# Substitutions in an antibody Fv against a T9SS type A sorting domain-containing protein

The target is a T9SS type A sorting domain-containing protein from *Mangrovimonas* sp.

Target sequence, possibly a single domain: MKIKCYYQNQELTVSSQNTITAIHIYDLNGKVFYAIEPKKNNLTISLIDFNMASSVYIVKVQTQQGNFYKKFFVDKRFN

Starting heavy (HC) and light (LC) variable domains, each numbered sequentially: VH: QVQLQESGPGLVAPSQSLSITCTVSGFSLSIYFINWVRQPPGKGLEWLGMILANGAAYYNSALKSRLSISKDNSKSQVFLKMNSLHTDDTARYYCARTGRPFLSYWGQGTTLTVSS VL: DIVLTQSPASLSASVGETVTITCRASGNIGDDLAWYQQKQGKSPQLLVYYASYLADGVPSRFSGSGSGTQYSLKINSLQPEDFGSYYCQHVYGLKLTFGGGTKLEIK

Predicted starting complex, target first:
């Protein structure tokens, strides 16, 4: 299972060999604050409107072949 | 099976307040966003606002001062409140759930008439 | 804010014809565009997401295309059940905007 996932310029980019069935983003309290079911292999999610605090967040990427988790850091200074 | 159903008062006088309830089943409000959309008779669709999984709500800027969206996850209910009603608020009100960041699932809608 | 302009506002066509409905965005929106069908007296239903992907259960005679600021919904070989209103929608982050709609009527 090959998944590229990175956060840059207030955008989260996800690329997978397998179709992405869901993406969930969690805060440090474990609460989901973003969820989609894209049914495509590549996408970019804009987080600019969310006004996210400087913190670590977790993205869960679901595919037919399994789930992938990644921590990413949001720094409001690089808005 | 994903289902959404709106219920509301039907007829309300101007200057009063509206409360519409969206009851959902087949998914968790702790995960999925709920959007509110209205449609005046014979006119197009207008987005009113949304409530995120974490309970934060966002509104159409033109209506923000009159709108409030809240929910009760344990009851599977989302609430739309609108104050200071005008006759222009006469419309069918829908709740809808996101799927492919777009609105994949819609309720049947409930009609609000604002009239003296 | 992005404004979506649909054209035509209304269209008459016969069963079996092919029609194209357009949606123009006031700025570049990439593939963040959806199409909805609303039959008279019914709720809207998602037809197309990410500009060109068909929603589940949508017949292959529907197709979406476009990028940048110009988008089209094409319906090949119109069927009686295809008459109604069509809306484009832009979604980016927390911003949602609908186009004004196109009413497709039977000739």
């Amino acid at each position: 299972m090959k998944i590229k996932c990175y956060y840059q310029n207030q955008e989260l980019t996800v690329s997978s060999q397998n179709t992405i069935t869901a993406i969930h983003i969690y805060d440090l309290n474990g609460k989901v604050f973003y969820a989609i079911e894209p049914k495509k292999n590549n996408l970019t999610i804009s987080l600019i409107d969310f006004n996210m605090a400087s913190s670590v967040y977790i993205v869960k990427v679901q595919t037919q072949q399994g789930n992938f988790y990644k921590k990413f850091f949001v720094d409001k200074r690089f808005n | 099976q994903v289902q959404l159903q709106e219920s509301g008062p039907g007829l309300v006088a101007p200057s009063q307040s509206l409360s519409i309830t969206c009851t959902v089943s087949g998914f968790s409000l702790s995960i999925y966003f709920i959007n509110w959309v209205r449609q005046p008779p014979g006119k197009g669709l207008e987005w009113l606002g949304m409530i995120l999984a974490n309970g934060a709500a966002y509104y159409n800027s033109a209506l923000k001062s009159r709108l409030s969206i809240s929910k009760d996850n344990s009851k599977s209910q989302v609430f739309l409140k609108m104050n200071s009603l005008h006759t222009d608020d006469t419309a069918r009100y829908y709740c809808a759930r996101t799927g492919r960041p777009f609105l994949s699932y819609w309720g049947q809608g409930t009609t609000l008439t604002v009239s003296s | 804010d992005i404004v979506l302009t649909q054209s035509p506002a209304s269209l008459s066509a016969s069963v079996g014809e092919t029609v194209t409905i357009t949606c123009r965005a006031s700025g570049n929106i990439g593939d963040d565009l959806a199409w909805y069908q609303q039959k008279q007296g019914k709720s809207p239903q998602l037809l197309v997401y990410y500009a060109s992907y068909l929603a589940d259960g949508v017949p292959s005679r529907f197709s979406g295309s476009g990028s940048g600021t110009q988008y089209s919904l094409k319906i090949n070989s119109l069927q009686p059940e295809d008459f109604g209103s069509y809306y484009c929608q832009h979604v980016y982050g927390l911003k949602l905007t609908f186009g004004g709609g196109t009413k497709l009527e039977i000739k």

All structures and binding changes are computed predictions, and none is confirmed by measurement.

## HC Arg100 to Gly, LC Leu94 to Phe

HC Arg100 in CDR-H3 lies against target Glu37, Pro38 and Lys39. LC Leu94 in CDR-L3 contacts target Asp49 and Phe50, and its backbone hydrogen-bonds to Asp49. Predicted affinity for this candidate goes down. It cannot be placed reliably on the target, so contacts offer no explanation.

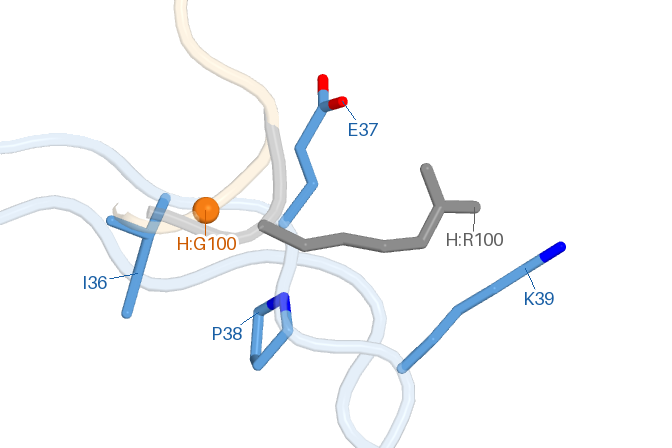
HC Arg100 (gray) to Gly (orange), overlaid on the earlier pose, with target Ile36 to Lys39 in blue. Throughout, dashed lines are the polar contacts of just the one model drawn; only those that persist from model to model count as bonds in the text.

## HC Phe102 to Tyr, LC Tyr92 to Arg

HC Phe102 has no stable target contact, while LC Tyr92 hydrogen-bonds to target Glu11 and touches Ser46. The substitutions leave predicted binding about as it is and are not kept. HC Tyr102 stays unengaged, LC Arg92 grazes target Asp49, and LC Leu94 and Lys95 lose interactions with that aspartate. The tyrosine's hydrogen bond appears dispensable.

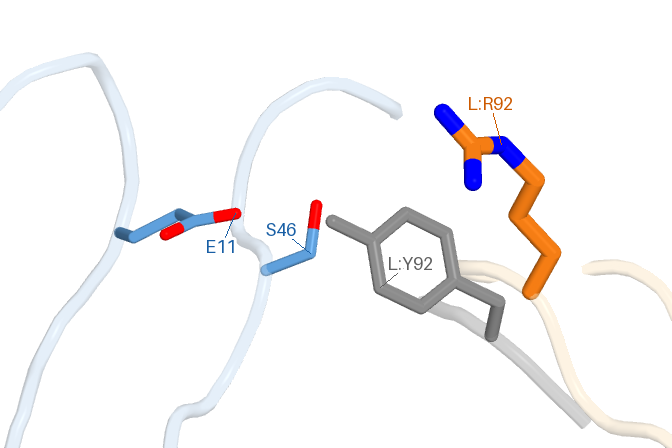
LC Tyr92 to Arg, with target Glu11 and Ser46.

## HC Ala56 to Gln, LC Tyr92 to Arg

The same LC substitution accompanies one at HC Ala56, a CDR-H2 residue without lasting contacts. The predicted effect is an improvement, and this candidate becomes the working design. HC Gln56 just reaches target Phe50 and Asn51, and LC Arg92 skims target Glu11 and Ser46. The previous candidate suggests that glutamine's reach helps, although HC position 102 also differs.

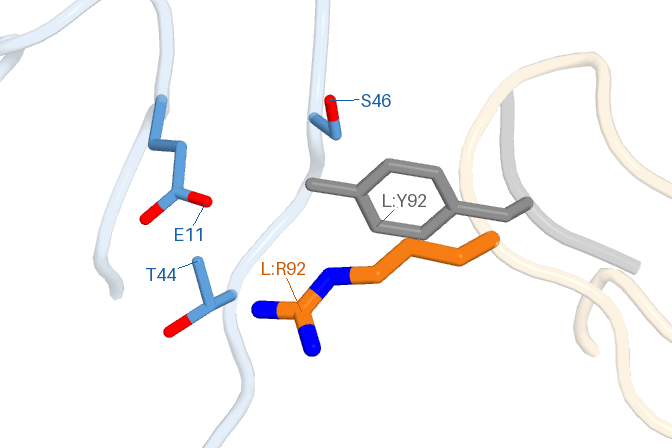
LC Tyr92 to Arg, with target Glu11, Thr44 and Ser46.

## HC Tyr58 to Leu, LC Gly93 to Arg

HC Tyr58 hydrogen-bonds to the backbone of target Phe50, and LC Gly93 brushes target Ser46 and Phe50. The pair is unfavorable for predicted binding. LC Arg93 meets target Ile48 and forms a salt bridge with Asp49, but HC Leu58 loses contact. Leucine's side chain cannot hydrogen-bond, a loss that may outweigh the new bridge.

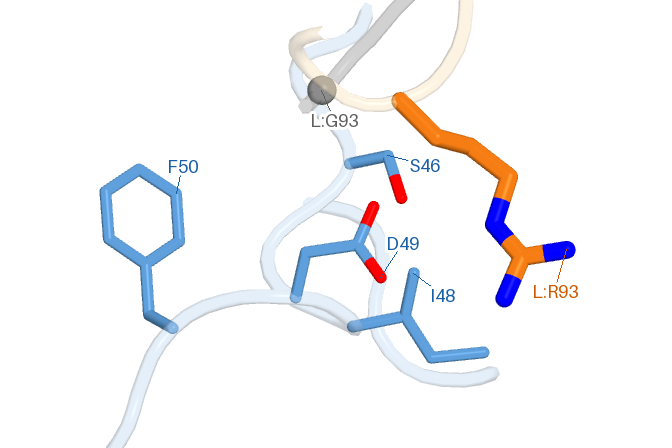
LC Gly93 to Arg, with target Ser46, Ile48, Asp49 and Phe50.

## HC Tyr32 to Asp, LC Tyr50 to Leu

HC Tyr32 in CDR-H1 hydrogen-bonds to target Glu37, and LC Tyr50 in CDR-L2 rests on target Pro38 and Lys40. With both substituted, expected affinity is far lower, and no dependable complex emerges. Aspartate may repel target Glu37, while leucine lacks a flat ring to lay against proline and lysine.

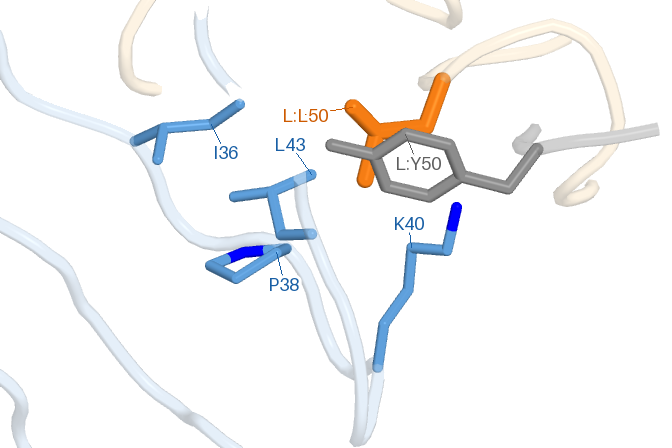
LC Tyr50 to Leu, with target Ile36, Pro38, Lys40 and Leu43.

## HC Tyr58 to Leu, HC Arg100 to Ile

HC Tyr58 bonds to the target Phe50 backbone, and HC Arg100 runs along target Glu37 to Lys39, close to the lysine's like charge. Predicted affinity goes down. HC Ile100 still touches target Pro38 and Lys39, but HC Leu58 only grazes target Asp49, and LC Tyr53 leaves target Lys40. Relieving the repulsion apparently fails to offset these losses.

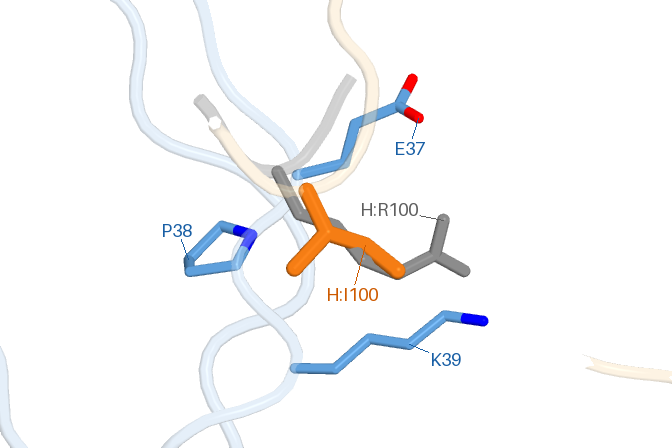
HC Arg100 to Ile, with target Glu37, Pro38 and Lys39.

## HC Gln56 to Thr, LC Tyr49 to Asp

HC Gln56 lightly contacts target Phe50 and Asn51, and the framework residue LC Tyr49 lies against target Lys39. The substitutions weaken modelled binding. Neither replacement holds a contact, plausibly because both are too short; the aspartate forms no salt bridge despite the nearby lysine.

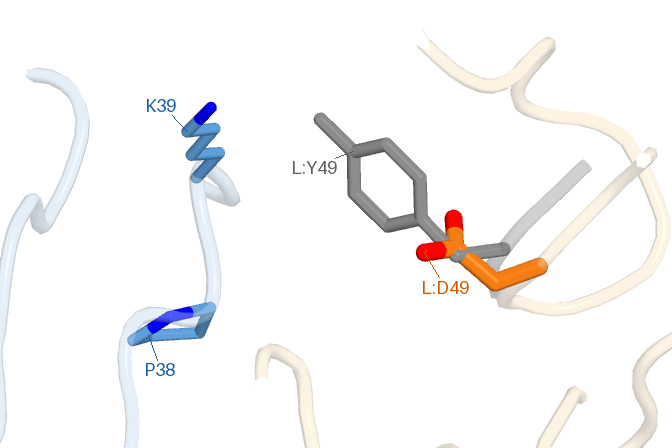
LC Tyr49 to Asp, with target Pro38 and Lys39.

## HC Tyr58 to Leu, LC Tyr53 to Leu, LC Leu94 to Ser

The original residues engage, respectively, the target's Phe50 backbone, Lys40, and Asp49 with Phe50. Judged against the working design, the predicted effect is roughly neutral, and the candidate is not kept. HC Leu58 now rests on target Phe50, perhaps compensating for the missing hydrogen bond. LC Ser94 retains both partners, while LC Leu53 makes only glancing contacts.

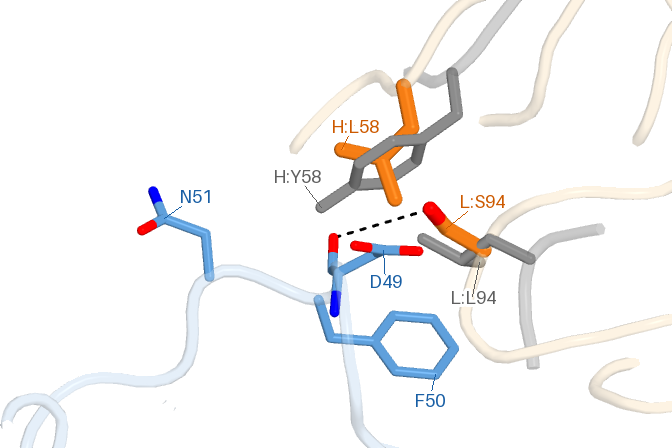
LC Leu94 to Ser and HC Tyr58 to Leu, with target Asp49, Phe50 and Asn51.

## LC Arg92 to Asn, LC Leu94 to His

LC Arg92 skims target Glu11 and Ser46, and LC Leu94 contacts target Asp49 and Phe50. The pair is unfavorable for computed binding. LC Asn92 remains peripheral, while LC His94 keeps both partners and adds a hydrogen bond to the target Asp49 backbone. These contacts do not explain the decline.

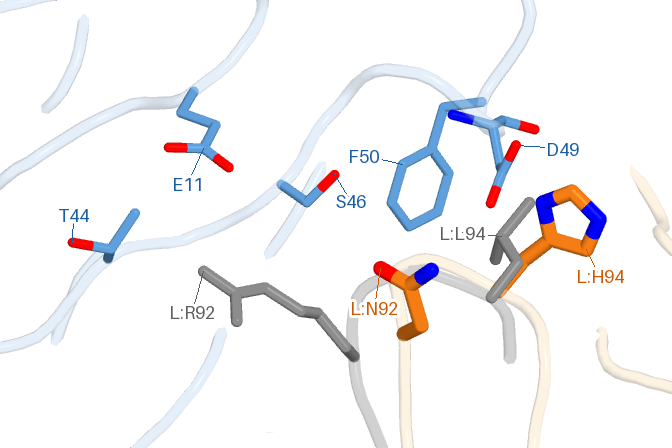
LC Leu94 to His and Arg92 to Asn, with target Glu11, Ser46, Asp49 and Phe50.

## HC Arg100 to Gly, LC Gly93 to Arg

HC Arg100 sits beside positively charged target Lys39, and LC Gly93 scarcely reaches target Ser46 and Phe50. Once both are substituted, expected affinity is higher, and this becomes the working design.

HC Gly100 forms a backbone-to-backbone hydrogen bond with target Glu37. LC Arg93 extends across target Ser46 and Ile48 to a salt bridge with Asp49, and HC Gln56 and Tyr58 bond to the target Asn51 backbone. Moving positive charge from beside a lysine to beside an aspartate probably helps. Each substitution appeared earlier in a weaker candidate, so its partner seems to matter.

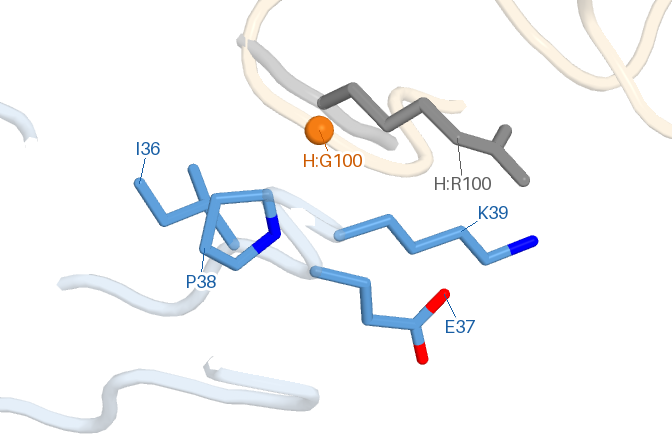
HC Arg100 to Gly, with target Ile36, Glu37, Pro38 and Lys39.

## HC Ile31 to Ser, LC Leu94 to Phe

HC Ile31 covers target Val32, and LC Leu94 touches target Asp49 and Phe50. Predicted affinity falls sharply, and the binding orientation is uncertain. Serine may forfeit a hydrophobic contact, while phenylalanine may be too bulky for its site.

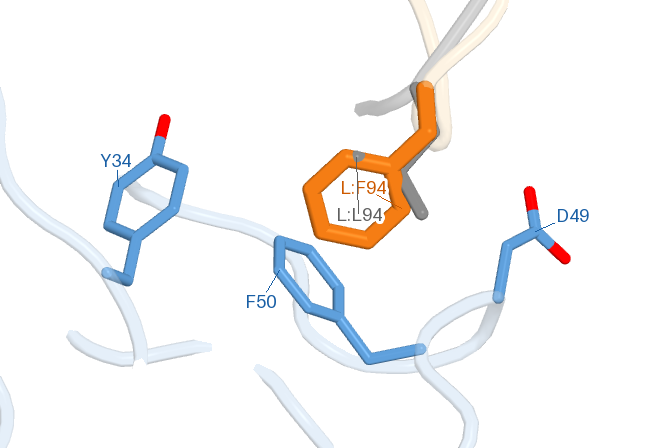
LC Leu94 to Phe, overlaid on the earlier pose, with target Tyr34, Asp49 and Phe50.

## HC Ser30 to Pro, HC Ile31 to Leu, LC Tyr49 to Lys

HC Ile31 and, marginally, Ser30 contact target Val32, while LC Tyr49 meets target Lys39. The substitutions greatly weaken predicted binding and leave no reliable pose. Proline and leucine could reshape CDR-H1, and the new lysine could repel target Lys39.

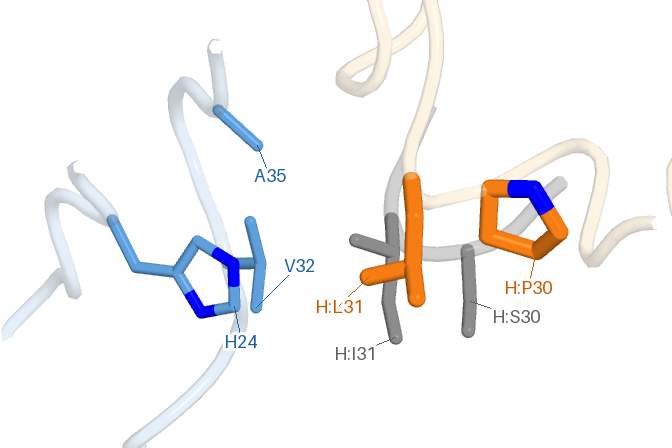
HC Ile31 to Leu and Ser30 to Pro, with target His24, Val32 and Ala35.

## HC Phe33 to Ala, HC Leu52 to Ile, HC Pro101 to Leu

HC Phe33 contacts target Tyr34, HC Leu52 contacts target Phe50, and HC Pro101 grazes target Ile36. The predicted effect is a large improvement, and all three substitutions enter the working design.

HC Ala33 gives up its contact, but HC Ile52 now spans target Phe33, Tyr34 and Phe50, and HC Leu101 settles against target Ile36. Removing the ring may make room for closer packing on this hydrophobic surface, although no candidate separates the three contributions.

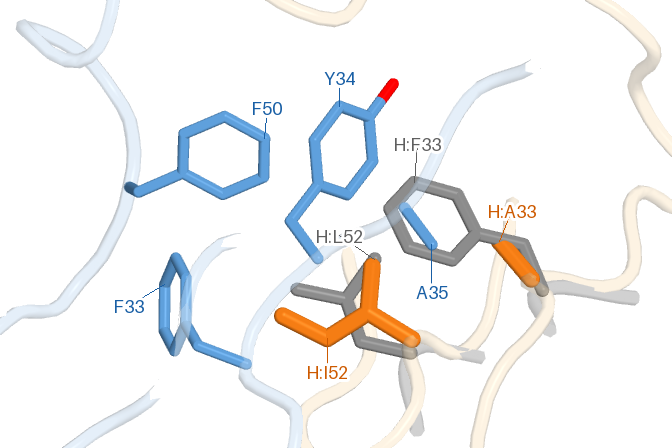
HC Leu52 to Ile and Phe33 to Ala, with target Phe33, Tyr34 and Phe50.

## HC Asn54 to Thr, LC Leu94 to Tyr

HC Asn54 lies against target Phe33, and LC Leu94 against target Asp49 and Phe50. The pair is strongly unfavorable for predicted binding, and the complex is poorly defined. Both LC Phe94 candidates also lack a reliable pose, suggesting that a large ring fits badly, though it is never tested alone.

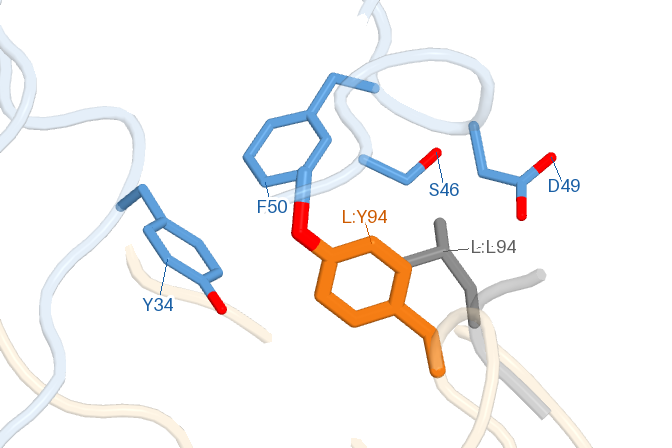
LC Leu94 to Tyr, with target Tyr34, Ser46, Asp49 and Phe50.

## HC Tyr58 to Gln, LC Tyr53 to Asn

HC Tyr58 touches target Phe50 and bonds to the Asn51 backbone, while LC Tyr53 contacts target Lys40. With both replaced, expected affinity is higher, and the pair is carried forward. HC Gln58 keeps the Phe50 contact and bonds to the target Asp49 backbone. LC Asn53 disengages, and LC Leu94 trades target Asp49 for Tyr34. A flexible amide may fit this target loop better than a rigid ring.

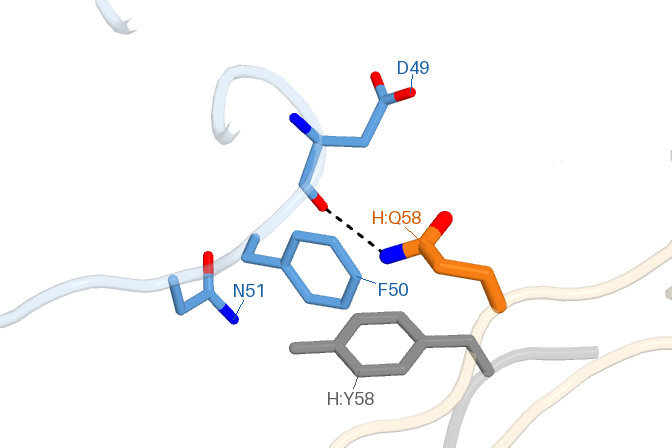
HC Tyr58 to Gln, with target Asp49, Phe50 and Asn51.

## HC Tyr32 to Arg, HC Thr98 to Ile, LC Tyr50 to Phe

HC Tyr32 touches target Ala35 and hydrogen-bonds to Glu37, HC Thr98 has no stable contact, and LC Tyr50 rests on target Lys40. Predicted affinity drops steeply, with no trustworthy pose. Candidates with either charge at HC position 32 fare badly, which hints that tyrosine's shape matters, although both also alter LC Tyr50.

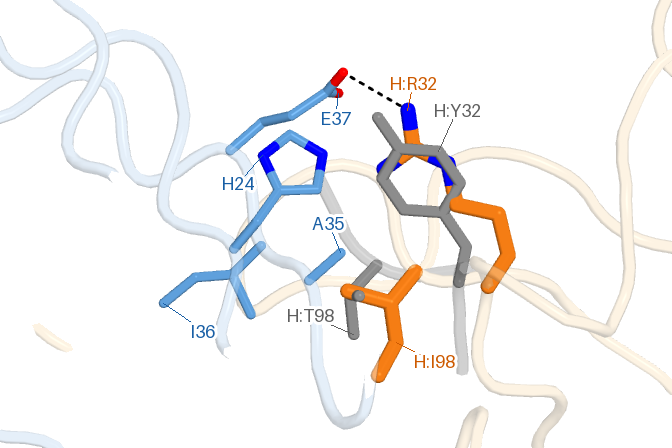
HC Tyr32 to Arg and Thr98 to Ile, with target His24, Ala35, Ile36 and Glu37.

## The resulting design

The best design combines HC Ala33, Ile52, Gln56, Gln58, Gly100 and Leu101 with LC Asn53, Arg92 and Arg93. Its interface is modelled with confidence, and its predicted binding far exceeds that of the starting design.

Final sequence: VH: QVQLQESGPGLVAPSQSLSITCTVSGFSLSIYAINWVRQPPGKGLEWLGMIIANGQAQYNSALKSRLSISKDNSKSQVFLKMNSLHTDDTARYYCARTGGLFLSYWGQGTTLTVSS VL: DIVLTQSPASLSASVGETVTITCRASGNIGDDLAWYQQKQGKSPQLLVYYASNLADGVPSRFSGSGSGTQYSLKINSLQPEDFGSYYCQHVRRLKLTFGGGTKLEIK

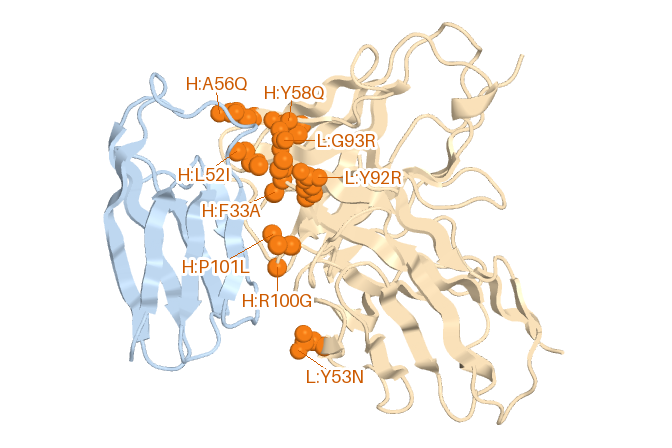
The final complex, with the target pale blue, the binder pale orange and substituted side chains as orange spheres.

The predictions favor aliphatic side chains on the target's hydrophobic surface: HC Ile31 on Val32, HC Ile52 on Phe33, Tyr34 and Phe50, HC Leu101 on Ile36, and LC Leu94 on Tyr34 and Phe50, together with a small residue at HC position 33.

They also favor surrounding target Glu37 with HC Tyr32, HC Arg97 and the backbones of HC Gly99 and Gly100, while HC Gln56 and Gln58 bond to the target backbone at Asn51 and Asp49. Charges are paired, with LC Asp56 and Asp31 facing target Lys39 and Lys40, and LC Arg93 and Lys95 facing target Asp49. LC Tyr49 and Tyr50 lie against the two target lysines.

With the caution that every candidate combines substitutions, the predictions disfavor charge at HC position 32 or LC position 49, phenylalanine or tyrosine at LC position 94, and replacement of HC Ile31 or LC Tyr50.